The target is RNA polymerase subunit sigma from Prevotellaceae, possibly a single domain of it.

Target sequence: MDNSSDTLRLDKFSRQLHNYLLLAHKSALLVSDVDKANLNILLTMLGGLDKDIIDAYYGLFGETAKPVEQLALKYRVTQDALREIIAKDLHRLSISPEWQMMMRRMKPIVQKKIGFTI

Starting nanobody, numbered sequentially along the chain: QVQLQESGGGLVQAGGSLRLSCAASGSIPDAISLGWYRQAPGKQRELVAAIISRSVLQYANSVKGRFTISRDNAANTVYLQMNSLKPEDTAVYYCNVFKLLGKDSLAEYWGQGTQVTVSS

Folding the sequences together gives this model.
């Protein structure tokens, strides 16, 4: 299960990262263990709380993906506030040089799947 | 453990301004939320403003455009700038912190409160 059908409000750049995170959850072929290690390092830029939220929402690094409903209850916030946190986290990372470099070094098939064209 | 101390309350005429401060004695940069609540006599405590996960701001409808919440991480302090004050804003204002302790424990901390009184 993943959150691919959730109604996050994402710009184009945030959408590319969102799609990569969904792919990392479901495809060990396209997102290898080395790729996941690099992703883990990128996500640390968010800080511990925000990384925990992203890891849980996308089901990364051995976690099951958790719906906004469950995470909002856990952190005692509204579902809309949680969606805004996720969207802002994705935006922050999506415009970072670290993410831009990762994206440019991906295999062309992965770039196409996340909606990145050079 | 986090201890919270509010300051900046007092008596002010309608239309005036006050700035509340909440000094924390423990780490708050990793808090889930930092906020201000208020309680008028005979009423339930209500949310005034909150910073959620450092990036999401919430305000009660009655204070939007008049109040601004902010934080200073270096000073470990949360502020509430209150402009265009009305008699209806009269209340005790409480600072509140929610944070995660370890993996799944939540902790909630409250200050003692500071009185704000707005005269007409």

All structures and outcomes here are computed predictions, with no experiment behind them.

Were the binder to carry V to I at position 56, how would it fare against the target relative to the starting design, the first reference?

Result: Likely worse. The binder's V56, in CDR2, rests against the target's helical E84 and I85. Isoleucine adds only one carbon, yet the complex can no longer be modelled reliably, and the contacts do not say why. V56 stays.

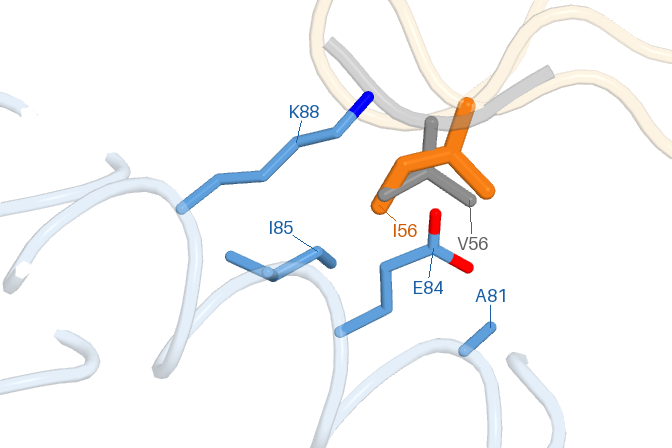
V to I at position 56 near the target's A81, E84, I85 and K88, with the old side chain gray, the new one orange and target residues blue. Each close-up shows one of several predicted models, with close polar atoms joined by dashes; the description keeps to bonds found in a majority of the models.

Does the variant with D to W at position 104 bind more tightly than the reference?

Result: No, it is predicted to bind less tightly. D104, in the binder's CDR3, forms a salt bridge with the target's K74. Tryptophan only grazes that lysine, so losing the charge pair is the likely cost. D104 stays.

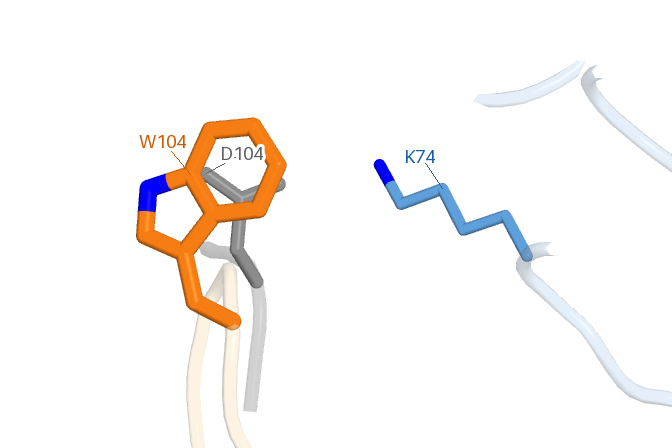
D to W at position 104, with the target's K74.

Is complex formation favoured or disfavoured by I to V at position 52?

Result: Neither, by prediction. The binder's I52, in CDR2, leans on the target's V77, and valine keeps that hydrophobic contact while adding the target's I85. The binder's Q58 gains contact with the target's V77 and hydrogen bonds to its T78, while the binder's S55 loses a backbone hydrogen bond to the target's K88. These shifts may cancel out. I52 stays.

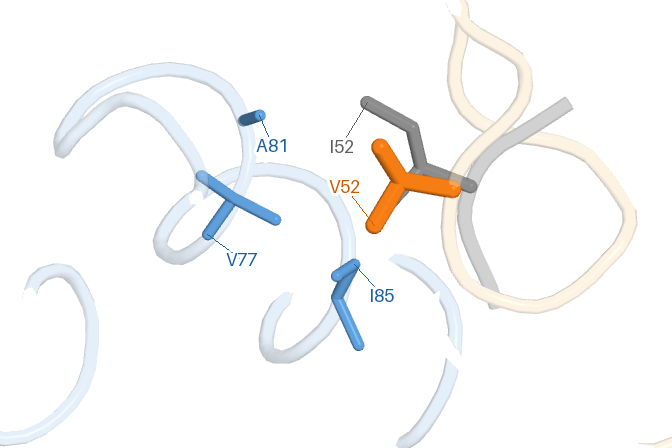
I to V at position 52, with the target's V77, A81 and I85.

Imagine a binder that differs from the reference by V to I at position 56, F to Y at position 98 and L to R at position 100. How would its affinity compare?

Result: Higher predicted affinity. In CDR3, the binder's F98 lies against the target's R76; tyrosine keeps this, adds the target's Y75 and hydrogen bonds to the backbone of its K74. The binder's L100 only brushes the target's D52 and Y75, whereas arginine lies along G48, L49 and D52 and forms a salt bridge with D52. The binder's I56 meets the same residues as valine.

Elsewhere, the binder's S53 loses its hydrogen bond to the target's D50, while its Q58 gains one to the target's T78. Since I56 alone does worse, the CDR3 replacements plausibly supply the gain, though this round cannot separate them. All three enter the reference.

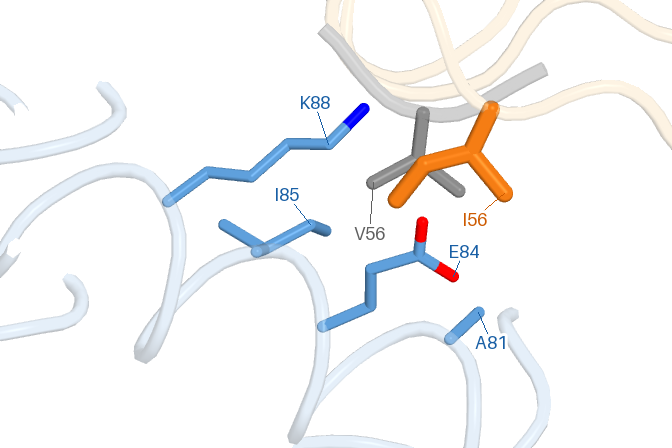
V to I at position 56, with the target's A81, E84, I85 and K88.

Were the binder to carry G to A at position 102, how would it fare?

Result: Likely better than the reference. Both residues make only glancing contact with the target's D52, so the contacts offer no explanation. Alanine is less flexible than glycine and may steady CDR3. A102 is carried forward.

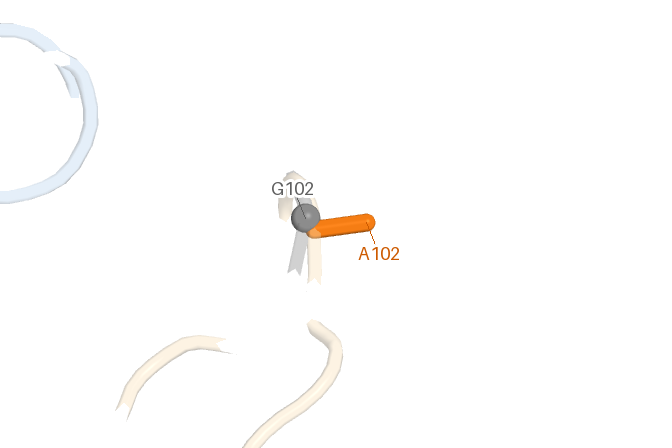
G to A at position 102, with no target residue close enough to draw.

Does the variant with Y to P at position 98 bind more tightly than the reference?

Result: No, far less tightly in the prediction. Proline keeps none of tyrosine's hold on the target's K74, Y75 and R76, and may also distort the backbone. The binder's L106 slips off the target's K74, and a new salt bridge from the binder's K103 to the target's D55 does not compensate. Y98 stays.

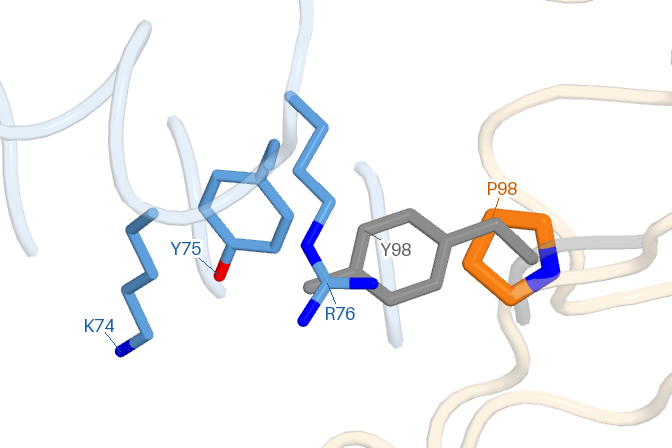
Y to P at position 98, with the target's K74, Y75 and R76.

Is complex formation favoured or disfavoured by R to G at position 54, R to Y at position 100 and L to Q at position 106?

Result: Neither; it is predicted to be about unchanged. Glycine gives up the binder R54's salt bridge with the target's D50, but also removes a positive charge near the target's R92. The binder's Y100 still covers the target's G48 and L49, and hydrogen bonds to D52 and the G48 backbone. Glutamine loosens the binder L106's contact with the target's K74 and Y75. Gains may be masking losses, and the reference stands.

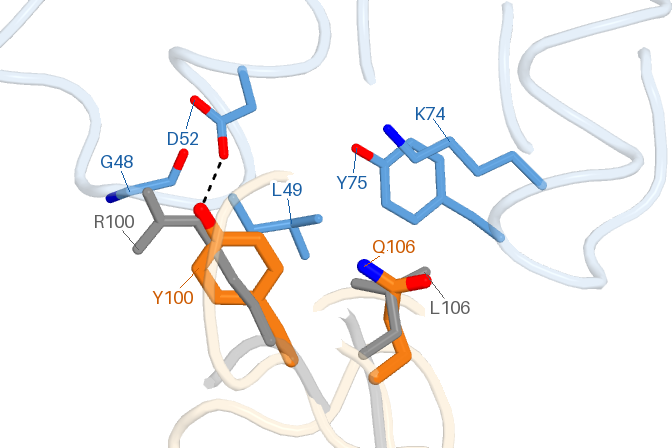
R to Y at position 100 and L to Q at position 106, with the target's G48, L49, D52, K74 and Y75.

Imagine a binder that differs only by Y to L at position 98. How would its affinity compare?

Result: Lower predicted affinity than the reference. Leucine still reaches the target's R76 but loses Y75 and the hydrogen bond to the K74 backbone. Hydrophobic bulk apparently does only part of tyrosine's job. Y98 stays.

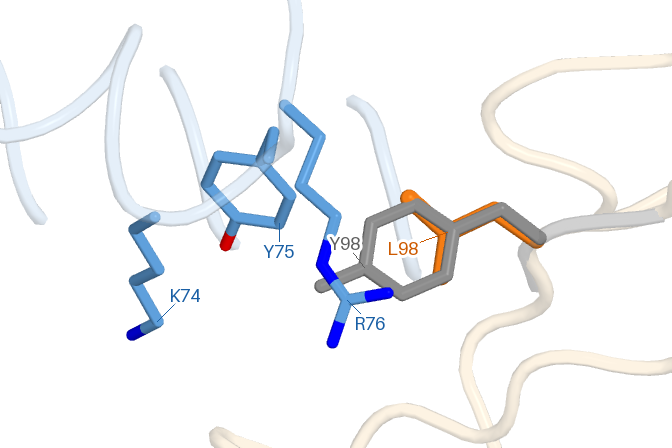
Y to L at position 98, with the target's K74, Y75 and R76.

Were the binder to carry Y to V at position 98, how would it fare?

Result: Likely much worse than the reference. Valine makes no lasting contact with the target, and the binder's R100 also loses its packing against the target's G48 and D52. With leucine and proline, this suggests that the shorter the reach at this position, the greater the loss. Y98 stays.

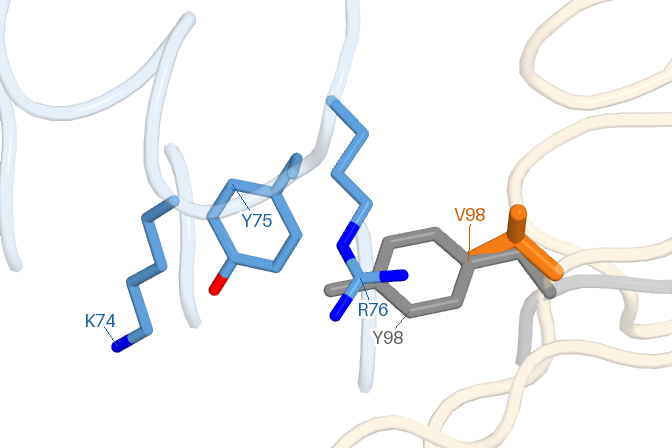
Y to V at position 98, with the target's K74, Y75 and R76.

Does the variant with I to V at position 32, I to A at position 56 and Y to K at position 98 bind more tightly than the reference?

Result: No, it is predicted to bind far less tightly, and no trustworthy arrangement of the complex emerges. The binder's I32, in CDR1, normally sits against the target's L49 and Y75. Trimming it and I56 while removing the Y98 ring probably weakens several patches at once, though no single replacement can be blamed. None is kept.

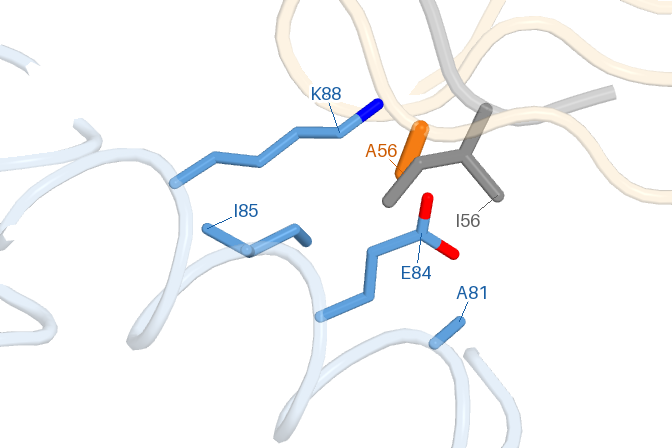
I to A at position 56, with the target's A81, E84, I85 and K88.

Is complex formation favoured or disfavoured by E to R at position 108?

Result: Strongly disfavoured in the prediction. In the reference, the binder's E108, in CDR3, forms a salt bridge with the target's R76. Arginine puts a positive charge there instead, presumably turning attraction into repulsion. E108 stays.

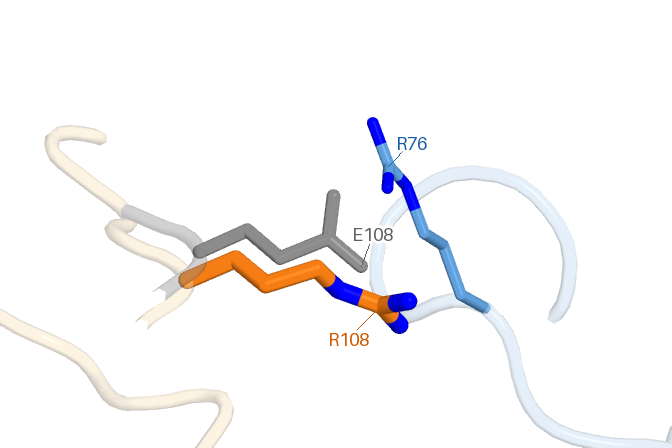
E to R at position 108, with the target's R76.

Imagine a binder that differs only by A to P at position 102. How would its affinity compare?

Result: Much lower predicted affinity. Alanine's own contact is faint, but with proline its neighbours suffer. The binder's R100 loses packing against the target's G48 and D52, its K103 loses a salt bridge with the target's E63, and its D104 approaches the like-charged D52. Proline probably forces an unsuitable loop shape. A102 stays.

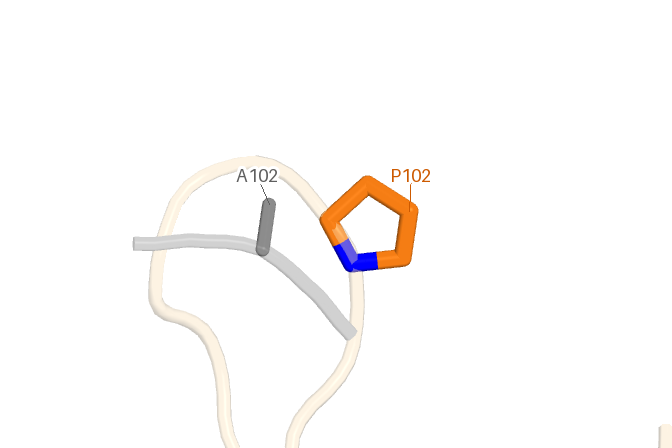
A to P at position 102, with no target residue close enough to draw.

Were the binder to carry I to T at position 56, how would it fare?

Result: Likely worse than the reference. Isoleucine nestles against the target's E84 and I85, while the more polar threonine only skims them, along with A81 and K88. The patch seems to prefer a nonpolar partner, although the first round shows that bigger is not always better. I56 stays.

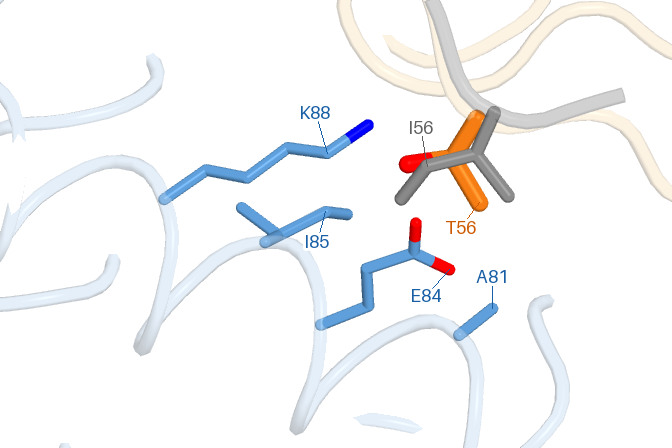
I to T at position 56, with the target's A81, E84, I85 and K88.

Does the variant with S to E at position 55, I to K at position 56 and Q to D at position 58 bind more tightly than the reference?

Result: No, it is expected to bind less tightly. The binder's E55 turns serine's hydrogen bond with the target's K88 into a salt bridge, and its K56 pairs with the target's E84. However, lysine abandons the target's I85, and aspartate loses glutamine's hydrogen bond to the target's T78. Surface charge pairs compete with water and may not repay these losses. None is kept.

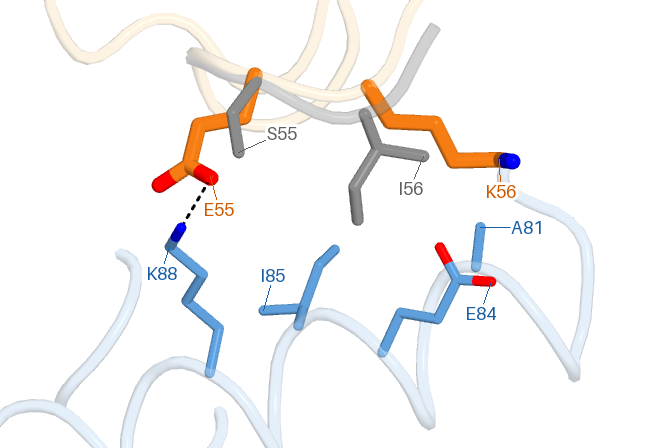
S to E at position 55 and I to K at position 56, with the target's A81, E84, I85 and K88.

Is complex formation favoured or disfavoured by S to Y at position 53, K to Y at position 103 and E to W at position 108?

Result: Heavily disfavoured by prediction, with no dependable model of the complex. The binder's small S53, beside the target's I85, becomes a bulky ring. The binder also loses the charges that pair its K103 with the target's D52 and E63, and its E108 with the target's R76. Crowding, lost salt bridges or both could be responsible. The reference stands.

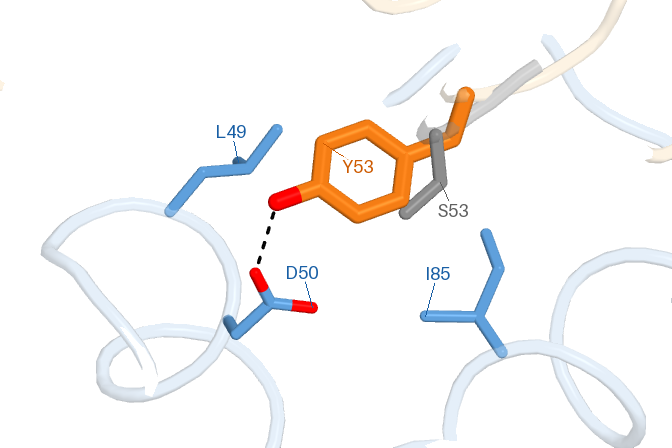
S to Y at position 53, with the target's L49, D50 and I85.

Imagine a binder that differs only by S to D at position 53. How would its affinity compare?

Result: Higher predicted affinity than the reference. Aspartate keeps serine's contact with the target's I85, and the binder's I56 now also rests against the target's K88. Yet aspartate sits near the target's like-charged D50 and D89, so its own contacts do not explain the gain; a subtle shift of CDR2 is one possibility. D53 is carried forward.

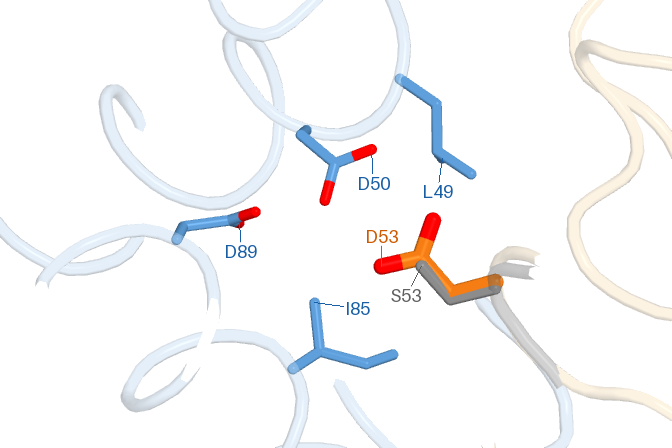
S to D at position 53, with the target's L49, D50, I85 and D89.

This last design is the best overall, with a confidently modelled interface and far better predicted binding than the start. It carries D53, I56, Y98, R100 and A102.

Final sequence: QVQLQESGGGLVQAGGSLRLSCAASGSIPDAISLGWYRQAPGKQRELVAAIIDRSILQYANSVKGRFTISRDNAANTVYLQMNSLKPEDTAVYYCNVYKRLAKDSLAEYWGQGTQVTVSS

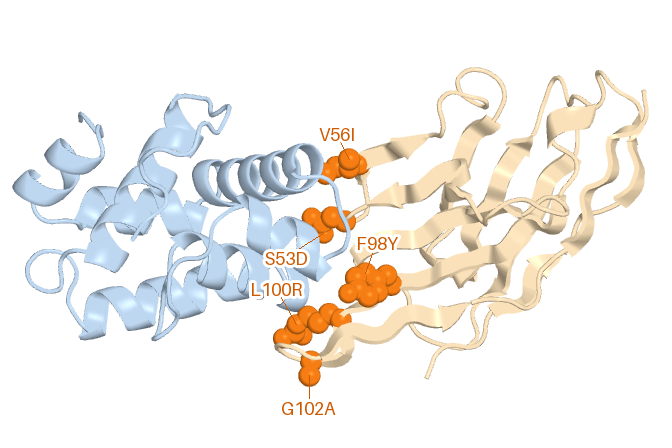
The final complex, with the target pale blue, the binder pale orange and side chains that differ from the start as orange spheres.

What does this target want from a binder?

The predictions favour tyrosine at binder position 98, spanning the target's K74 to R76, and acidic residues at 104 and 108, facing its K74 and R76. They favour alanine at 102, aspartate at 53 and a branched nonpolar side chain at 56, against the target's E84 and I85. Isoleucine or valine serves at 52, against the target's V77.

The binder's I32, R100 and K103 also carry the modelled interface, with less direct support: I32 offers a hydrophobic contact to the target's L49 and Y75, while R100 and K103 offer positive charges to its D52 and E63.

The predictions disfavour proline at binder positions 98 and 102, smaller aliphatic residues at 98, threonine at 56, tryptophan at 104 and a positive charge at 108. They also caution against trading existing packing and hydrogen bonds for extra surface salt bridges.